Designing a minibinder for a bacterial winged helix-turn-helix regulator

The target is a winged helix-turn-helix transcriptional regulator from bacteria.

Target sequence: MKETEAIDALSALSQETRLRIVRYLVGCGDDGAAAGDIAENVDAAASRASFHLSVLEQASMVTSERQSRKIIYKADIEKIGSLISFLLNDCCANHPDIRACCLDRNSEYYQQPP

Starting binder sequence: MSLMHKRKLKREAIKLLKLKVKETKNKRFKKEFKRAIRAIKNAPDEDLRPLELAGVAIIKFLFN

This is the structural model for those sequences.
């Protein structure tokens, strides 16, 4: 993922309603959801949900697909994963405390590095 | 990466972490996100290493 793509992705995710939309769509998995179901889940008017979905789609955080007479939105797990990888790998020293907290809920008992 | 892009990445990451601090119920994770914000703010502008912590926040918010 390029730096400008990472900036756009972070900007799209740095809004409360858009974060809730993406979390909802992650939970929907491969089935996705139509815009009406998304609007209801995040308690937003349909026009506001459509606006946020367009911002998320432009940043590649969600995708849309026509399924018969509906447009179905899905979280773009591959692009979200690319953003996470960019943040973890491109910019980071290996921090055992942070990695253990993220990967192991009992991090205070993880093995000390040499 | 230009210094302008690095600063913008840091600004957007801090916004995300602040949302996560507000919404997380787990006391340990809330403390980690606050520490992440401080690390990003205190590091030199060209040092992007603390942005790893925004990646952790995204994982915890979206997949937990």
């Amino acid at each position: 993922m390029k730096e400008t793509e990472a900036i756009d992705a972070l900007s799209a995710l740095s809004q409360e309603t858009r974060l809730r939309i993406v979390r909802y769509l992650v939970g929907c998995g491969d089935d996705g959801a139509a815009a009406g179901d998304i609007a209801e889940n995040v308690d937003a008017a349909a026009s506001r949900a459509s606006f946020h979905l367009s911002v998320l789609e432009q940043a590649s955080m969600v995708t849309s697909e026509r399924q018969s007479r509906k447009i179905i939105y899905k979280a773009d797990i591959e692009k979200i994963g690319s953003l996470i990888s960019f943040l973890l790998n491109d910019c980071c020293a290996n921090h055992p405390d942070i990695r253990a907290c993220c990967l192991d809920r009992n991090s205070e008992y993880y093995q000390q590095p040499p | 990466m230009s210094l302008m892009h690095k600063r913008k990445l840091k600004r957007e990451a801090i916004k995300l972490l602040k949302l996560k601090v507000k919404e997380t119920k787990n006391k340990r994770f809330k403390k980690e996100f606050k520490r992440a914000i401080r690390a990003i703010k205190n590091a030199p502008d060209e040092d992007l290493r603390p942005l790893e912590l925004a990646g952790v926040a995204i994982i915890k918010f979206l997949f937990n």

Every structure and binding outcome here is a computed prediction, and none has been measured in an experiment.

What does F61R do to the starting binder? It is predicted to weaken binding greatly. Phe61, in the binder's third helix, rests against the target's Leu19 and Arg23, and with arginine there the binder has no reliable placement. A likely reason is that an aromatic ring suits the nonpolar parts of those side chains, while arginine brings one positive charge up to another.

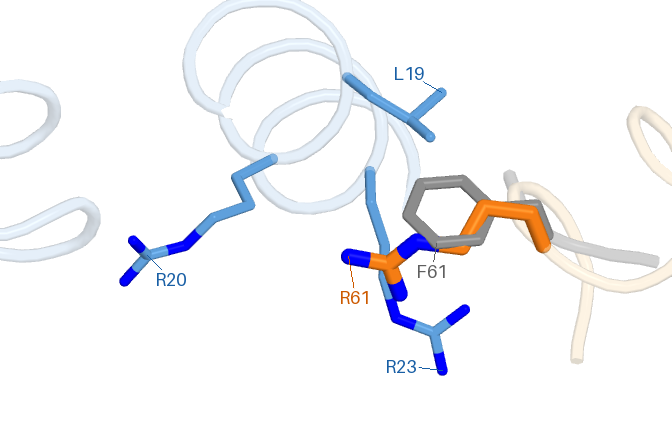
F61R near the target's Leu19, Arg20 and Arg23, with the old side chain in gray, the new one in orange and target residues in blue. These views use one predicted model apiece and draw its polar contacts as dashes; the text follows the consensus of the predictions, so the two can differ.

How does the starting design respond to R49L? This variant is predicted to bind much worse. Arg49, early in the binder's third helix, only brushes the target's Cys92 and Ala93, yet leucine leaves the modelled complex uncertain. Such light contacts do not explain so large a loss.

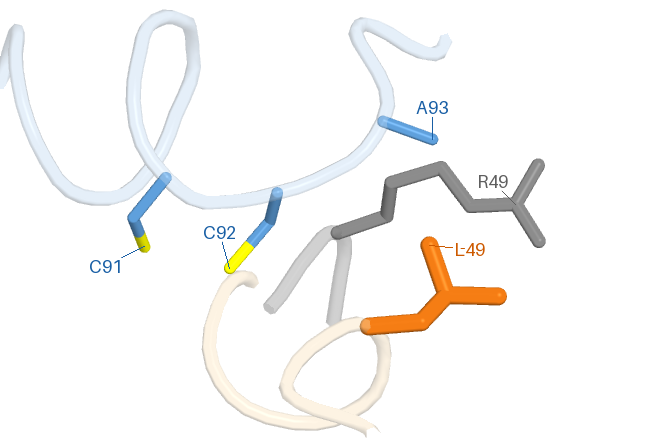
R49L with the target's Cys91, Cys92 and Ala93.

What happens with E12G+L51H+E52H? The combination is predicted to be very damaging. In the starting binder, first-helix Glu12 lies against the target's Leu10 and Ser11 and makes a backbone hydrogen bond to Ser14. On the third helix, Leu51 meets the target's Cys91, while Glu52 touches the target's Leu88 and Cys92 and bonds backbone to backbone with Leu87. The variant finds no convincing position. Glycine may loosen its helix and histidine may fit poorly, but the effects cannot be separated.

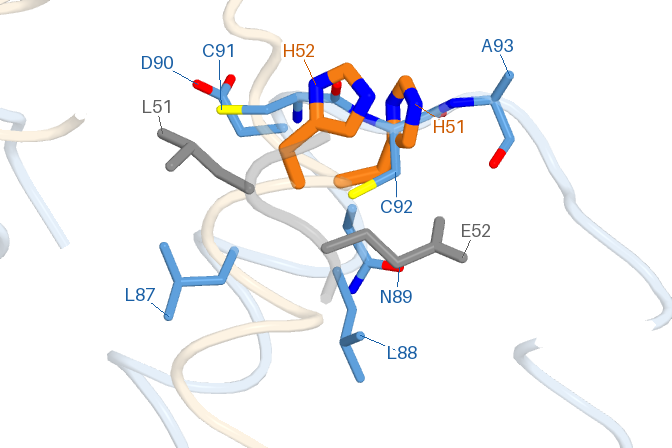
L51H+E52H laid onto the earlier design's pose, beside the target's Leu87, Leu88, Cys91 and Cys92.

How does I58F fare? It is predicted to bind worse, so the starting sequence remains the best design so far. Ile58 of the binder's third helix nestles against the target's Leu83 and Ile84. Phenylalanine is also hydrophobic, but it leaves the binding arrangement in doubt, which suggests that shape matters here too.

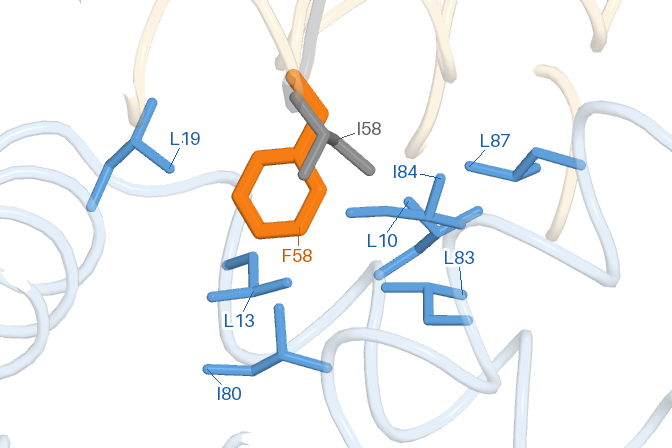
I58F among target residues including Leu13, Leu83, Ile84 and Leu87.

What is the effect of E52R? It is predicted to strengthen binding greatly, and the variant becomes the best design so far. Like the glutamate it replaces, the binder's Arg52 lies against the target's Leu88, but it hydrogen-bonds to that residue's backbone, whereas the old bond was with Leu87. Arginine's reach and hydrogen-bond donors may suit this spot. Elsewhere, the binder's Glu23 trades a like-charge encounter with the target's Glu16 for a salt bridge to the target's Arg23, with which the binder's Phe61 also gains a backbone hydrogen bond. The benefit may therefore be spread across the interface. The rounds that follow build on E52R.

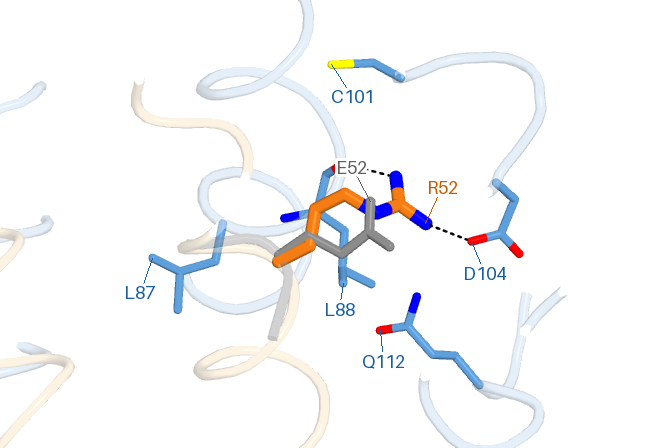
E52R with the old binder laid onto the new pose, near the target's Leu87, Leu88 and Asp104.

What comes of adding G55M? The result is predicted to bind far worse than the best design so far. Gly55, in the binder's third helix, hardly reaches the target's Ile84, Leu87 and Leu88, whereas methionine presses against them all. Although the binder's His5 gains a hydrogen bond to the target's Glu3, its Arg52 and Ile58 lose their packing with the target's Leu88 and Leu83, respectively. Glycine probably lets the helix sit close, and a long side chain may prop it away.

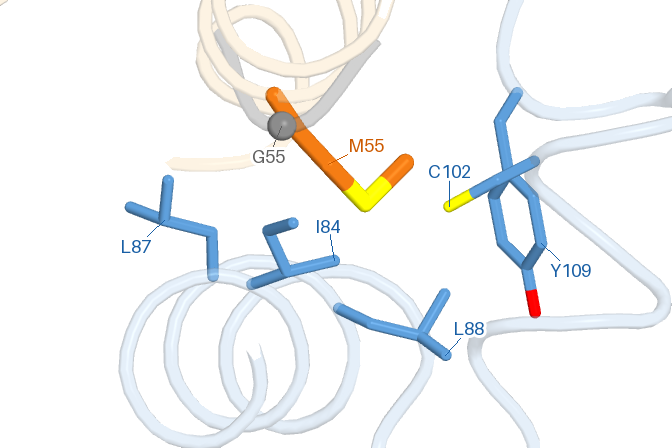
G55M facing the target's Ile84, Leu87 and Leu88.

How does I58V compare with the best design so far? It is predicted to weaken binding and is not kept. With E52R in place, the binder's Ile58 reaches the target's Leu13, Leu83 and Ile84, of which valine retains only Ile84. A new contact between the binder's Leu53 and the target's Tyr110 does not appear to compensate. Since both a larger and a smaller side chain fare worse, isoleucine seems well matched to this space.

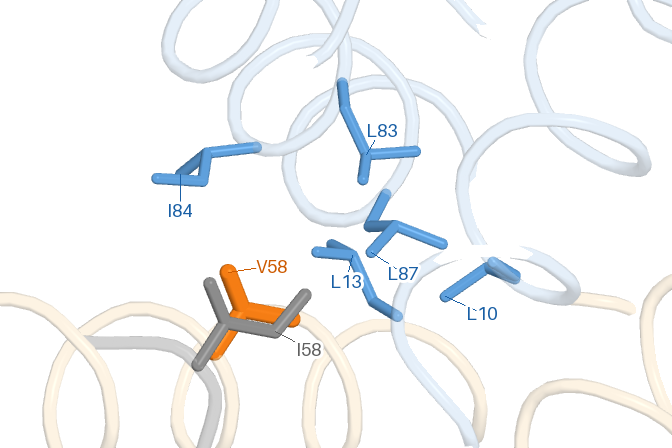
I58V with the target's Leu13, Leu83 and Ile84.

What does L16I+D47S+R49D do? Together these substitutions are predicted to be highly damaging. In the binder's first helix, Leu16 touches the target's Ser14 and Leu19, while isoleucine shifts to Leu10, Leu13 and Ser14. The binder's loop residue Asp47 and nearby Arg49 both lean on the target's His95, but Ser47 has no lasting contact and Asp49 only grazes the target's Cys91, Cys92 and Ile98. Hydrogen bonds to the target's Glu3 and Ser14 appear, yet the binder's Ile58 parts from the target's Leu83. Lost packing may outweigh the new bonds, though no one substitution can be blamed.

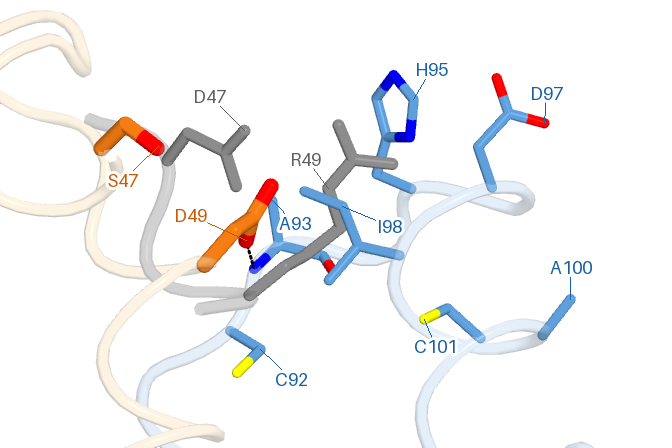
D47S+R49D near the target's Cys92, His95, Asp97 and Ile98.

What about L9I+R49H+F61E? Predicted binding is much weaker. First-helix Leu9 covers the target's Ala6, Ile7 and Phe86, and isoleucine gives up Ala6. The binder's His49 skims the target's Cys91 in place of His95. The binder's Glu61 forms a salt bridge with the target's Arg23, but lacks phenylalanine's backbone hydrogen bond to that residue and its contact with the target's Leu19. The binder's own Leu19 and Ile58 also let go of the target's Leu19 and Leu83. One reading is that a charge pair cannot replace the lost hydrophobic cover.

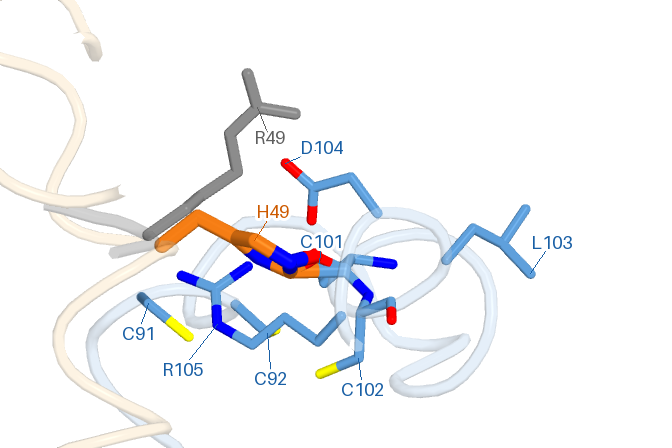
R49H beside target residues including Cys91, Cys92 and Asp104.

Where does L9V+E23D+I59W lead? The variant is predicted to bind worse. The binder's shorter Val9 keeps only the target's Ile7. Further along the first helix, Asp23 loses glutamate's salt bridge to the target's Arg23 and sits near the target's similarly charged Glu16. Third-helix Trp59 meets the target's Ile84, as isoleucine does. Packing on the target's Leu19 and Leu83 also thins. The two shortened side chains are plausible causes, but neither is tested alone.

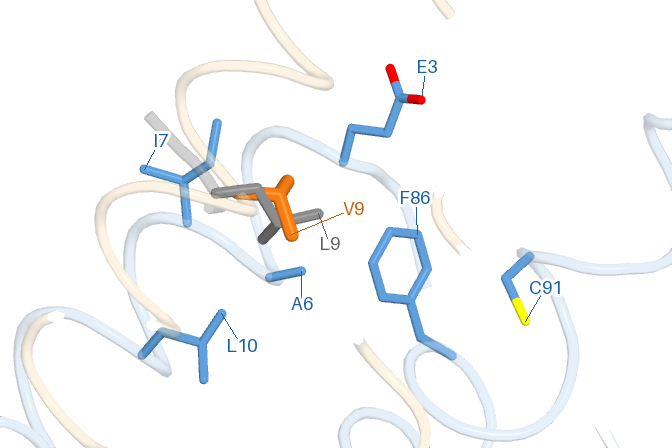
L9V with the target's Ala6, Ile7 and Phe86.

How does the binder take R28Y+F33V+R49K? The set is predicted to be tolerated, with binding about the same, and is not carried forward. Positions 28 and 33, in the binder's second helix, have no consistent contact with the target before or after. The binder's Lys49 keeps a positive charge but exchanges packing on the target's His95 for a faint touch on Cys91, so the His95 contact appears dispensable.

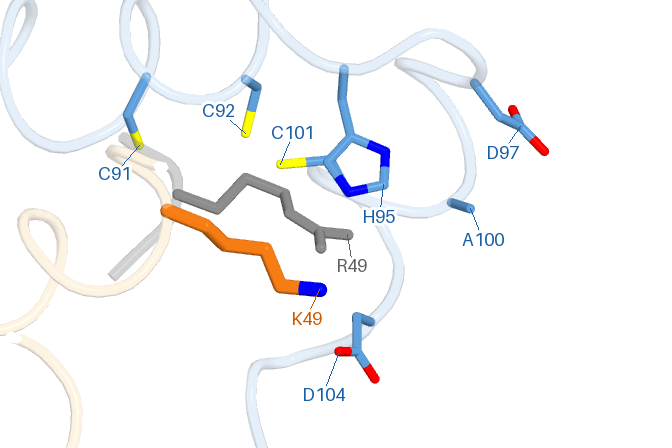
R49K near the target's Cys91, Cys92 and His95.

What follows from M1N+R49L+L62Q? These changes are predicted to weaken binding sharply, and the complex can no longer be modelled with confidence. Beforehand, the binder's terminal Met1 touches the target's Glu3, its Arg49 meets the target's His95, and its third-helix Leu62 lies among the target's Val22, Arg23 and Ile80. Polar glutamine probably suits that largely hydrophobic patch poorly, but R49L is already unfavorable alone in the starting design, so the cause is unresolved.

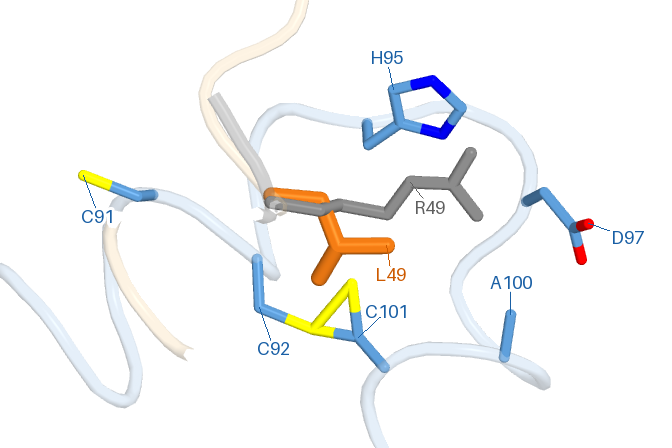
R49L laid onto the earlier design's pose, with the target's Cys91, Cys92 and His95.

How does A13L+R52N+F63I turn out? It is predicted to bind far worse, with no trustworthy placement on the target. First-helix Ala13 just reaches the target's Leu10, where leucine could cause crowding. The binder's Asn52 may be too short to reproduce arginine's bond to the backbone of the target's Leu88. At the end of the third helix, Phe63 spans the target's Val26, Ile77 and Ile80, a surface isoleucine may cover less fully. Any of these could contribute.

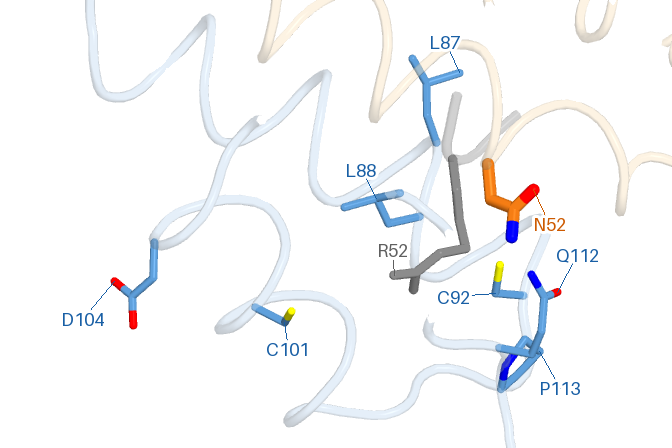
R52N near the target's Leu87, Leu88 and Asp104.

What is the result of M1N+L9M+G55W? The trio is predicted to be severely damaging, and the binder's position becomes unclear. The substitutions alter the binder residues that meet the target's Glu3 and its Ala6, Ile7 and Phe86 patch, and put a bulky ring where Gly55 faces the target's Ile84, Leu87 and Leu88. Crowding by tryptophan would agree with the G55M round, although this variant does not isolate it.

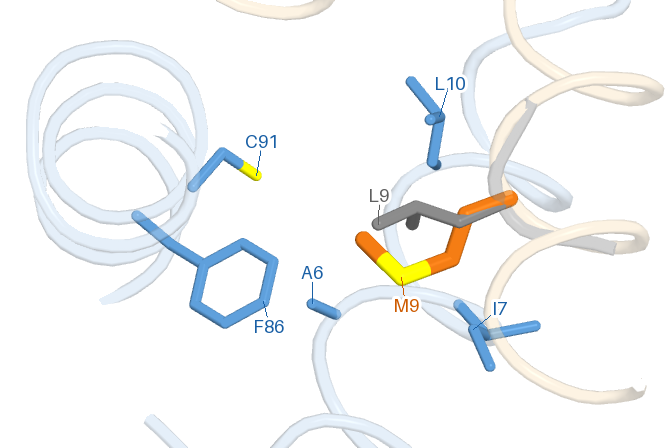
L9M laid onto the earlier design's pose, beside the target's Ala6, Ile7 and Phe86.

What happens with S2P+K8M+K20F? This variant is predicted to bind much better and becomes the best design so far. In the binder's opening loop, Pro2 lightly touches the target's Glu3, where serine has no stable contact. On the first helix, Met8 keeps lysine's contact with the target's Ile7 without the charge, and Phe20 settles against the target's Leu19, whereas Lys20 has no steady partner on the target. The binder's His5 also gains packing and a hydrogen bond with the target's Glu3, and its Leu16 gains a backbone hydrogen bond to the target's Ser14. Better cover of nonpolar surface is a reasonable explanation, but the credit belongs to the whole set.

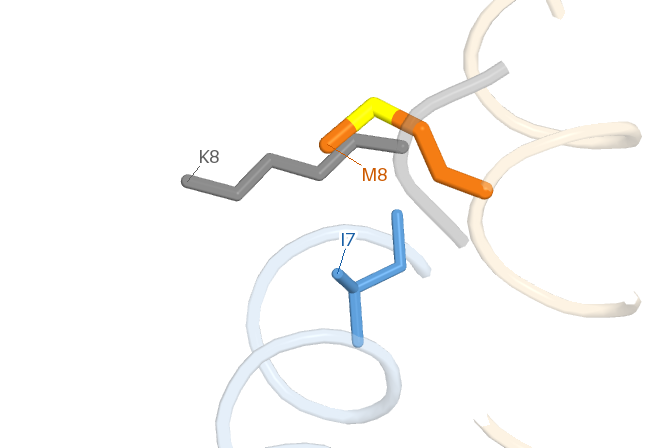
K8M next to the target's Ile7.

What does K15T+R49W+I59Y do on that background? It is predicted to leave binding essentially unchanged and is not adopted. First-helix Thr15 touches the target's Ser14 as lysine does, though the binder's Leu16 loses its backbone hydrogen bond there. The binder's Trp49 lies against the target's Asn106, replacing arginine's slight contact with Cys92, while its Tyr59 meets the target's Ile84 more loosely than isoleucine. Small gains and losses may cancel.

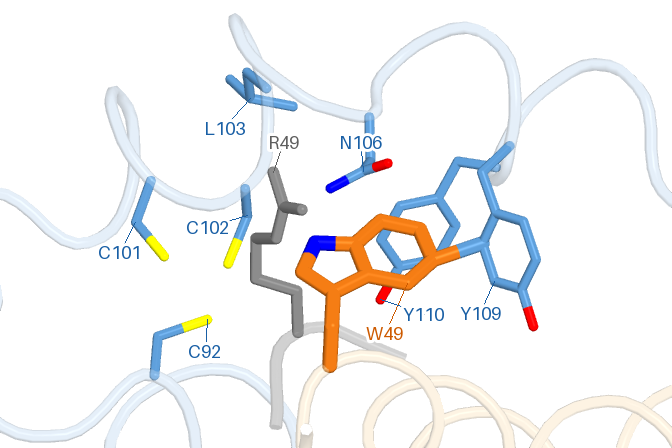
R49W among target residues including Cys92, Asn106 and Tyr109.

The best design overall carries S2P+K8M+K20F+E52R. It has a confidently modelled interface and is predicted to bind far better than the start.

Its sequence is: MPLMHKRMLKREAIKLLKLFVKETKNKRFKKEFKRAIRAIKNAPDEDLRPLRLAGVAIIKFLFN

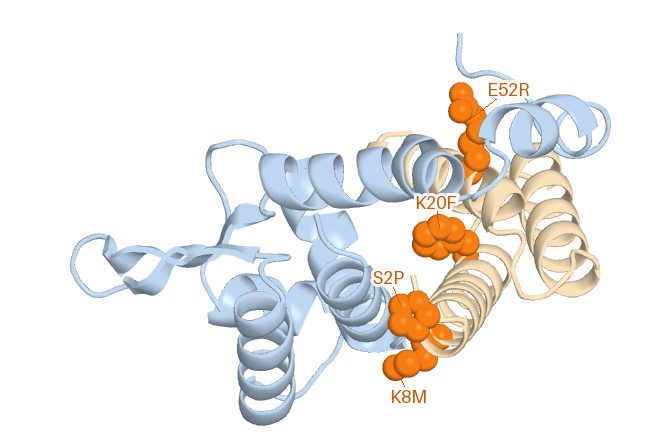
The whole final complex, with the target in pale blue, the binder in pale orange and the side chains that differ from the start as orange spheres.

Against this target, the predictions favor two binder helices laid over largely hydrophobic surface. On the first, nonpolar Met8 and Leu9 cover the area around the target's Ile7, while the binder's Leu16, Leu19 and Phe20 gather around the target's Leu19. Polar contacts accompany this packing: the binder's His5 and Glu12 hydrogen-bond to the target's Glu3 and Ser14, and its Lys22 and Glu23 form salt bridges with the target's Glu16 and Arg20, respectively.

On the third helix, the predictions favor arginine at position 52 beside the target's Leu87 and Leu88, glycine at 55, isoleucine at 58 against the target's Leu83 and Ile84, and phenylalanine at 61 against the target's Leu19 and Arg23. Each of these choices is supported by a single substitution. Hydrophobic Leu62 and Phe63 also look worth keeping in the binder, though that evidence comes from combined changes.

The predictions argue against bulk at binder position 55, a larger or smaller side chain at 58, charge at 61 and leucine at 49, even though lysine and tryptophan at 49 are tolerated within combinations. More broadly, they favor preserving the packing on the target's Leu19 and Leu83 over adding a hydrogen bond or salt bridge at its expense.